The target is a DUF6922 domain-containing protein from Flavobacteriaceae. Its site combines helices and loops and is rich in aromatic side chains.

Target sequence: MKKTVNILEKIPNYVFWDLDVTKLNIHKDSDVIISRILMFSDFSNYSDNILFLESLYTEETIKRVIIASTERISDEICSLTSKRYNTPIKSKFNKYVYL

Starting minibinder, 94 residues: MSESEKEKYRREIRAILKKLEKGSPELKREARRIIAAIRERLREEGFPELADELEDVPLEEVEEVLGEELSEEIGNIVLDAMYEYFPKIIKAQN

Folding the sequences together gives this model.
Amino acid sequence: MKKTVNILEKIPNYVFWDLDVTKLNIHKDSDVIISRILMFSDFSNYSDNILFLESLYTEETIKRVIIASTERISDEICSLTSKRYNTPIKSKFNKYVYL
Amino acid sequence: MSESEKEKYRREIRAILKKLEKGSPELKREARRIIAAIRERLREEGFPELADELEDVPLEEVEEVLGEELSEEIGNIVLDAMYEYFPKIIKAQN
Repeated sequence: MKKTVNILEKIPNYVFWDLDVTKLNIHKDSDVIISRILMFSDFSNYSDNILFLESLYTEETIKRVIIASTERISDEICSLTSKRYNTPIKSKFNKYVYL
Repeated sequence: MSESEKEKYRREIRAILKKLEKGSPELKREARRIIAAIRERLREEGFPELADELEDVPLEEVEEVLGEELSEEIGNIVLDAMYEYFPKIIKAQN
């Protein structure tokens, strides 16, 4: 049995604060699920959150989603994920000093 | 910027502000910090008049004030400032 039934058991409801979690489909809504879990991650919970995502999705899927995401995933999490997967991930914030 | 793109920014800003407005007293105090951060970024980026318009504006009226001046640049300034703090604040409250 896949762990898709356990999203709310592992991920706090506030991560999906603007969504009806009961309508999320693990396969169809992977973009939203991956982006939101990463957006609400920090150093304290990243390891748990990325391992949970890897239990549901391949590394390639997670990389594709975070690279393409327009969600404001923090620079901290983009950096941690870039290091983990050895793949460049650009900032999701429109800060001017990054050039 | 098209009206549909402008409305997309407005909806996102409104949703965040409503979540903060309906929150605990602690969350409402943090909302004022978010508004202060928005005002500081607006001044830094060349929009001091809009930053002044947000002074002492009730939280439920902030989106309307911003929406009248909204452009892609202002929308991104506001959302960047909001998302610097919003996920951390919500996590801390739960």

At the start, binder helix 1 rests against target Trp17. Helix 5 runs from target Arg72, Phe93 and Asn94, past Met39 and Phe40, to Tyr14. All structures and binding effects here are computed with a model, not measured. Each mutant is built from and compared with the reference, the best design so far, and all mutations are in the binder.

With p.Phe86Val, in helix 5, predicted affinity falls sharply. Phe86 lies against target Trp17, whereas the mutant cannot be placed reliably on the target. Valine is probably too short to replace that aromatic contact, and the starting design remains the reference.

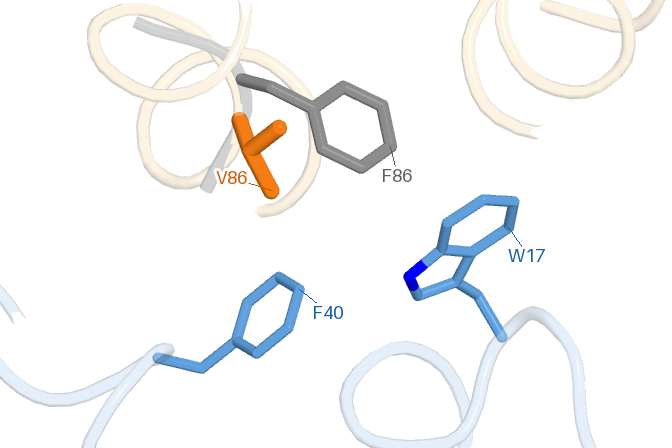
The p.Phe86Val mutation laid onto the reference pose near target Trp17 and Phe40, with the old side chain gray, the new one orange and target residues blue. Throughout, dashed lines are the polar contacts of just the one model drawn; some don't hold up in repeat predictions, and the text doesn't count them.

The mutation p.Ile90Leu, a turn further along, is predicted to be beneficial. Isoleucine touches target Tyr14 and Phe40; leucine keeps Phe40 and trades Tyr14 for Trp17. The two are isomers, so the gain likely comes from shape, leucine branching farther from the backbone. This mutant becomes the reference.

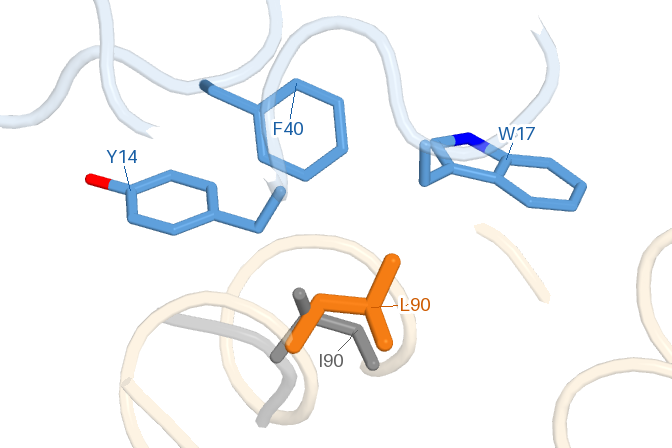
The p.Ile90Leu mutation among target Tyr14, Trp17 and Phe40.

Combining p.Glu44Lys, p.Gly46Ser and p.Asn76Arg lowers predicted affinity, and the set is dropped. Binder positions 44 and 46 make no lasting target contact before or after. Asn76, in helix 5, hydrogen-bonds to target Arg72 and Asn94, while arginine only grazes Arg72. Lost hydrogen bonds and neighboring positive charges may both contribute.

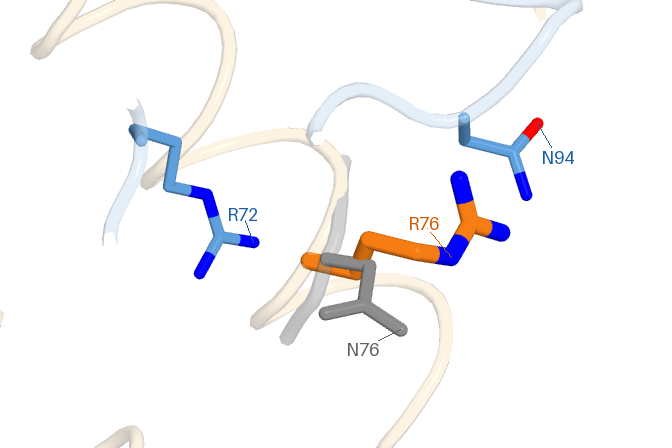
The p.Asn76Arg mutation beside target Arg72 and Asn94.

A mutant carrying p.Asn76Glu, p.Phe86Ile and p.Pro87Leu is predicted to bind much worse. It alters the hydrogen-bonding asparagine, the ring against target Trp17 and the proline against target Phe40 all at once. No trustworthy complex emerges, so the effects cannot be separated.

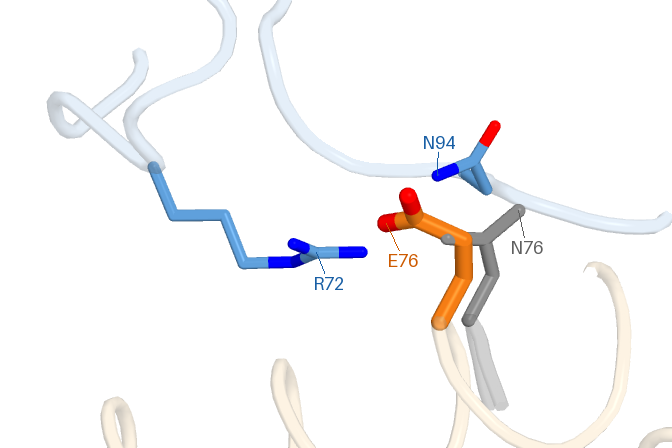
The p.Asn76Glu mutation overlaid on the reference pose, with target Arg72 and Asn94.

Together, p.Ala15Lys, p.Asn76Ile and p.Leu90Phe are predicted to be strongly deleterious. Binder Ala15 and Leu90 both touch target Trp17, which larger residues may crowd, and isoleucine cannot make the side-chain hydrogen bonds of Asn76. The mutant's placement is too uncertain to check these ideas.

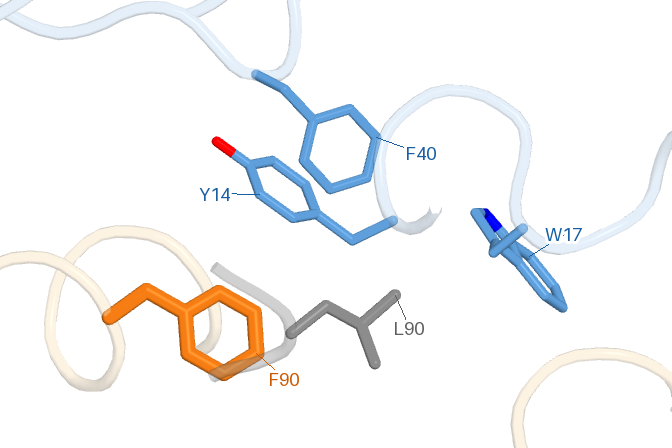
The p.Leu90Phe mutation on the reference pose, among target Tyr14, Trp17 and Phe40.

For p.Ala15Met with p.Tyr83Leu, predicted affinity falls steeply, and the model finds no dependable complex. Binder Tyr83 lies across target Met39, Arg72 and Phe93, a span leucine probably cannot cover. Methionine may also be too bulky beside target Trp17.

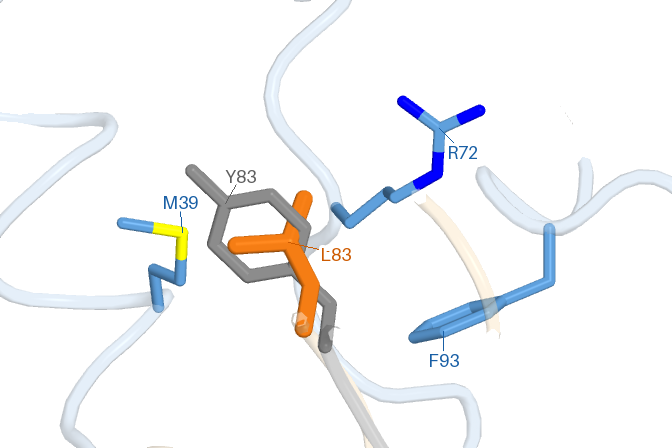
The p.Tyr83Leu mutation on the reference pose, with target Met39, Arg72 and Phe93.

On its own, p.Leu79Lys in helix 5 is predicted to be highly deleterious. Leucine rests against target Arg72, and the mutant has no reliable bound arrangement. A plausible cause is the exchange of nonpolar packing for a like charge beside the arginine.

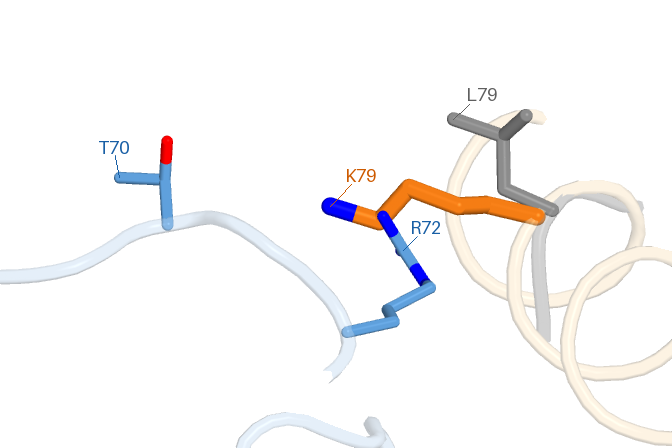
The p.Leu79Lys mutation superimposed on the reference pose, near target Thr70 and Arg72.

The mutant with p.Glu44Asn, p.Pro87Lys and p.Leu90Val is predicted to bind worse. Position 44 stays out of contact. Lys87 keeps the packing against target Phe40 and adds a hydrogen bond to the Met39 backbone, but Val90 leaves target Trp17 and Phe40 for Tyr14. Binder Asn76 and Asp80 also lose contacts with target Asn94. The losses apparently outweigh the gains, and the reference still carries only p.Ile90Leu.

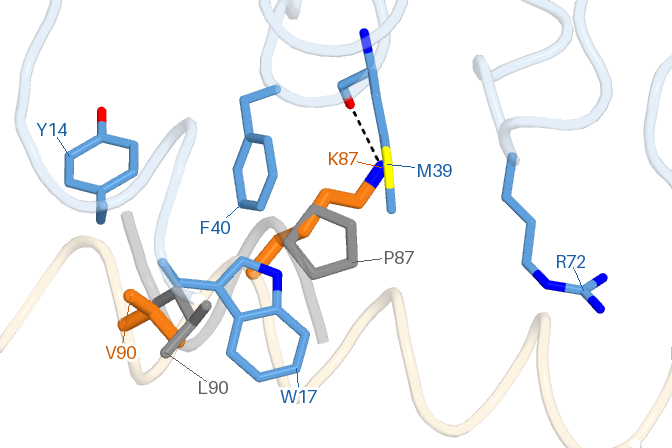
The p.Pro87Lys and p.Leu90Val mutations with target Tyr14, Trp17, Met39 and Phe40.

When p.Ala31Gly is paired with p.Glu84Leu, predicted affinity rises. Position 31, in helix 2, has no persistent target contact with either residue. In helix 5, Glu84 only brushes target Phe93, whereas leucine settles against the ring. That hydrophobic match is the likelier cause, though it is not tested alone. Both mutations enter the reference.

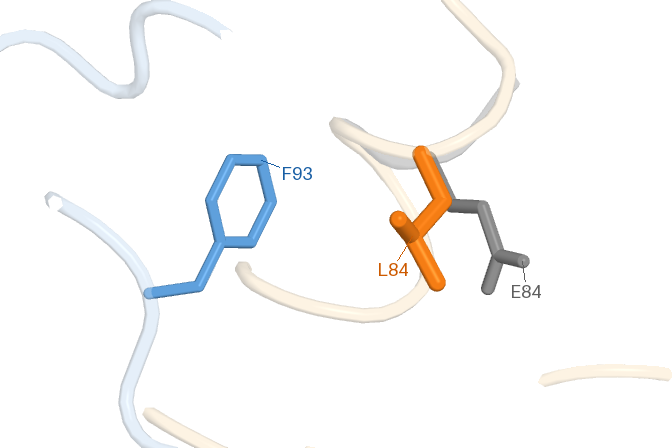
The p.Glu84Leu mutation beside target Phe93.

With p.Ile16Gly, p.Asp80Asn and p.Phe86Ile, predicted affinity falls a long way, and no credible complex remains. Binder Asp80 forms a salt bridge with target Arg72, which neutral asparagine cannot keep. Binder Ile16 and Phe86 both contact target Trp17, and glycine may also loosen helix 1. Any of these changes could be responsible.

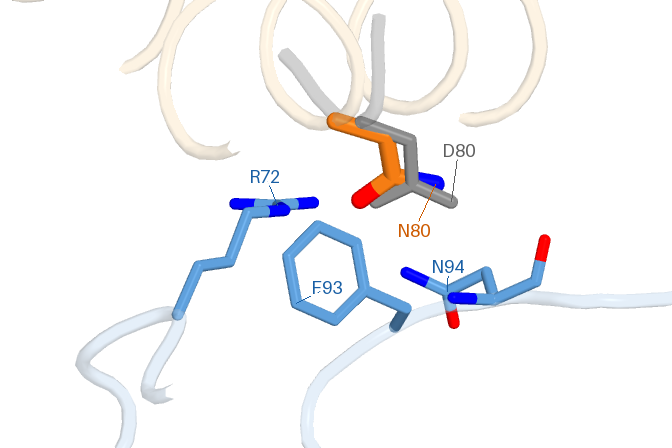
The p.Asp80Asn mutation on the reference pose, with target Arg72, Phe93 and Asn94.

The set p.Lys19Tyr, p.Ala37Leu and p.Glu45Asn is predicted to be beneficial. Tyr19, in helix 1, keeps lysine's contact with target Trp17 but offers an aromatic face. In helix 2, position 37 remains off the interface, while Asn45 hydrogen-bonds to the backbone of target Val97, where glutamate only skimmed Tyr96. Binder Ile77 now meets target Tyr96 too. Either patch may supply the gain, and the whole set is carried forward.

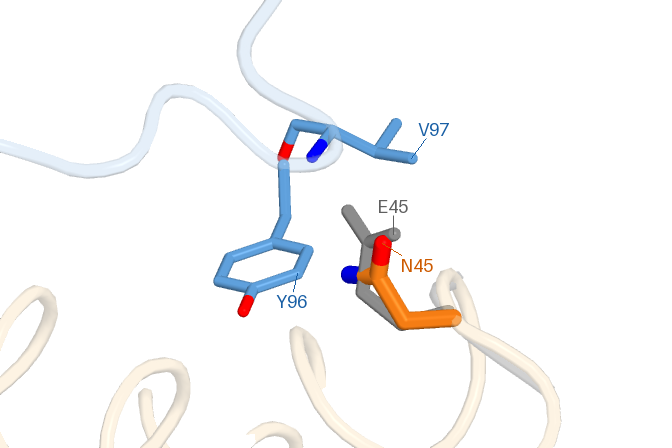
The p.Glu45Asn mutation near target Tyr96 and Val97.

Introducing p.Tyr83Glu and p.Phe86Tyr gives a mutant predicted to bind far worse, with no well-defined position on the target. Glutamate removes the ring that covers target Met39, Arg72 and Phe93, and any attraction to the arginine seems not to compensate. The added hydroxyl at position 86 may also fit poorly near target Trp17.

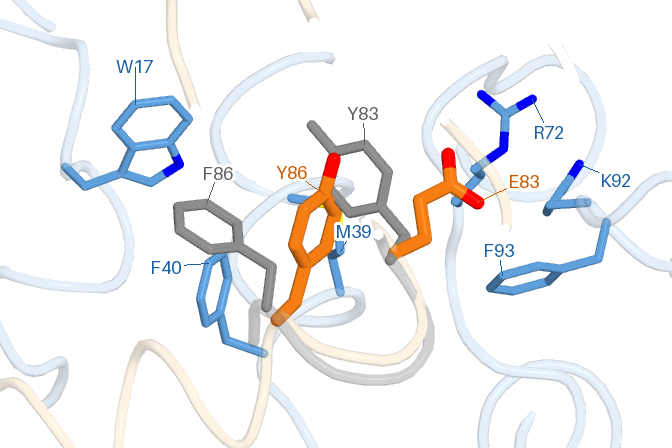
The p.Tyr83Glu and p.Phe86Tyr mutations on the reference pose, with target Trp17, Met39, Phe40, Arg72 and Phe93.

The mutant bearing p.Arg41Ala, p.Glu44Ala and p.Ala81Ile is predicted to bind better. These positions previously had little or no target contact. Now Ala44 meets target Val97, while Ala41 in helix 2 and Ile81 in helix 5 lie against target Tyr98, as does binder Asp80. Trimming long charged side chains and adding a hydrophobic one plausibly makes a nonpolar bed for the target's C-terminal tail. This becomes the reference.

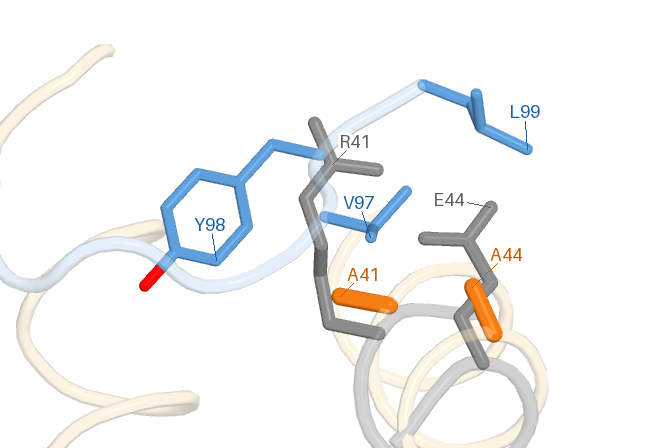
The p.Arg41Ala and p.Glu44Ala mutations with target Val97, Tyr98 and Leu99.

After p.Asn76Glu, p.Leu84Tyr and p.Leu90Val, predicted affinity falls. Glu76 gains a salt bridge with target Arg72, and Tyr84 keeps target Phe93 while exchanging Tyr98 for Val97. However, binder positions 90 and 15 lose target Trp17, and binder Ala41 and Ala44 lose the tail. The new contacts appear not to repay the lost packing.

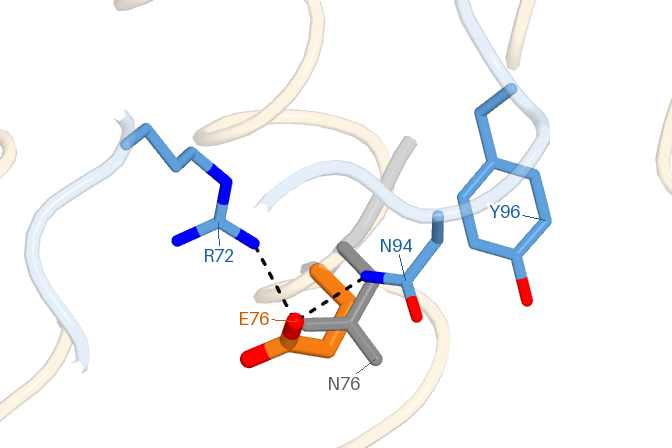
The p.Asn76Glu mutation among target Arg72, Asn94 and Tyr96.

Combining p.Ile16Leu with the reversions p.Asn45Glu and p.Leu90Ile is predicted to be deleterious. Leu16 still touches target Trp17, but Ile90 does not. Glu45 lies against target Tyr96 and Tyr98, without asparagine's hydrogen bond to the Val97 backbone. Both reversions undo contacts gained earlier, and either may matter.

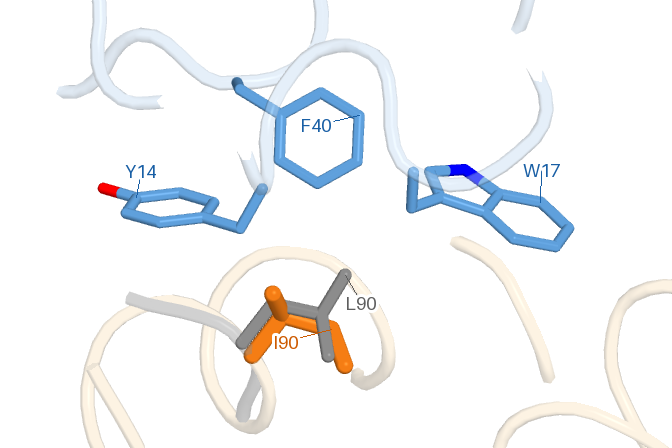
The p.Leu90Ile mutation with target Tyr14, Trp17 and Phe40.

A mutant with p.Ala41Leu, p.Glu73Gly and p.Leu90Ala is predicted to bind worse. Leu41 keeps target Tyr98 and adds Tyr96, but Gly73 gives up its own Tyr96 contact and may weaken helix 5. Leu90 by now spans target Tyr14, Trp17 and Phe40; alanine misses Trp17 and scarcely reaches the others, a likely cost of its small size.

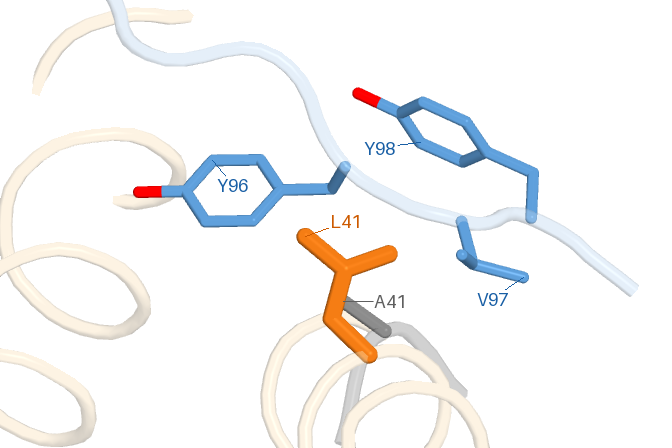
The p.Ala41Leu mutation near target Tyr96, Val97 and Tyr98.

The pair p.Asp80Glu and p.Leu84Pro is predicted to be severely deleterious, leaving no convincing complex. Besides its salt bridge, Asp80 hydrogen-bonds to target Asn94 and Tyr98, a network that longer glutamate may upset. Proline replaces the leucine against target Phe93 and Tyr98 and could distort helix 5.

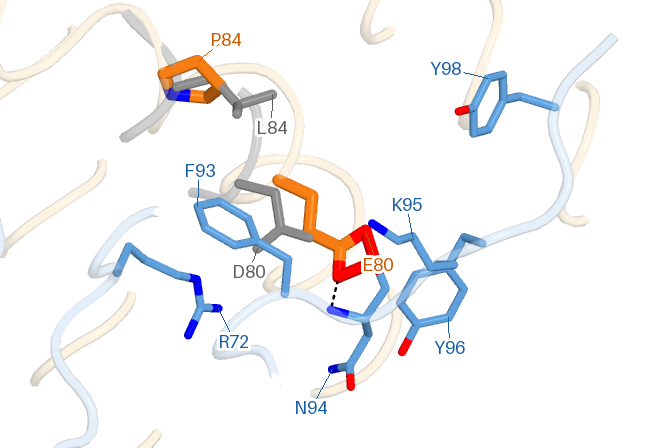
The p.Asp80Glu and p.Leu84Pro mutations on the reference pose, with target Arg72, Phe93, Asn94 and Tyr98.

The best design therefore carries p.Lys19Tyr, p.Ala31Gly, p.Ala37Leu, p.Arg41Ala, p.Glu44Ala, p.Glu45Asn, p.Ala81Ile, p.Glu84Leu and p.Ile90Leu. It is predicted to bind far better than the start, and its interface is modelled with confidence.

Final sequence: MSESEKEKYRREIRAILKYLEKGSPELKREGRRIIALIREALRANGFPELADELEDVPLEEVEEVLGEELSEEIGNIVLDIMYLYFPKILKAQN

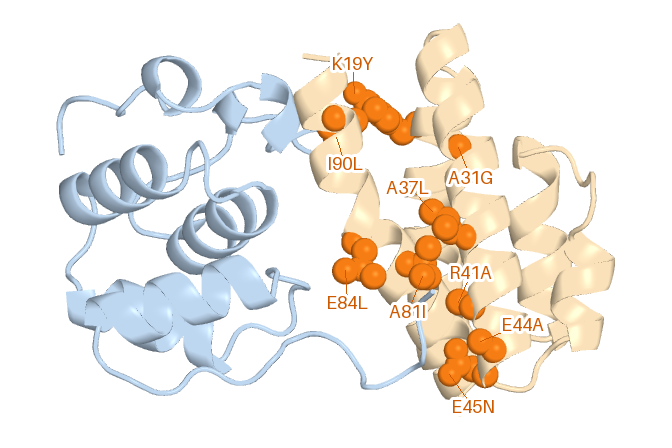
The final complex, with the target pale blue, the binder pale orange and side chains that differ from the start as orange spheres.

Against this target, the predictions favor close nonpolar packing around a polar center. Target Trp17 is best enclosed by binder Ala15, Ile16 and Tyr19, with phenylalanine at 86 and leucine at 90, which also reaches target Tyr14 and Phe40. Around target Arg72, Phe93 and Asn94, the preferred binder has hydrogen-bonding asparagine at 76, a short acid at 80, an aromatic ring at 83 and leucines at 79 and 84. The target's tail, Tyr96 to Tyr98, is suited by small residues at 41 and 44, asparagine at 45 to bond its backbone, and a hydrophobic side chain at 81.

Only positions 79, 86 and 90 are tested singly, so the other preferences are less certain. The predictions argue against positive charge near target Arg72, loss of the rings at 83 and 86, smaller or beta-branched residues at 90, and new glycines or prolines at helical contact positions.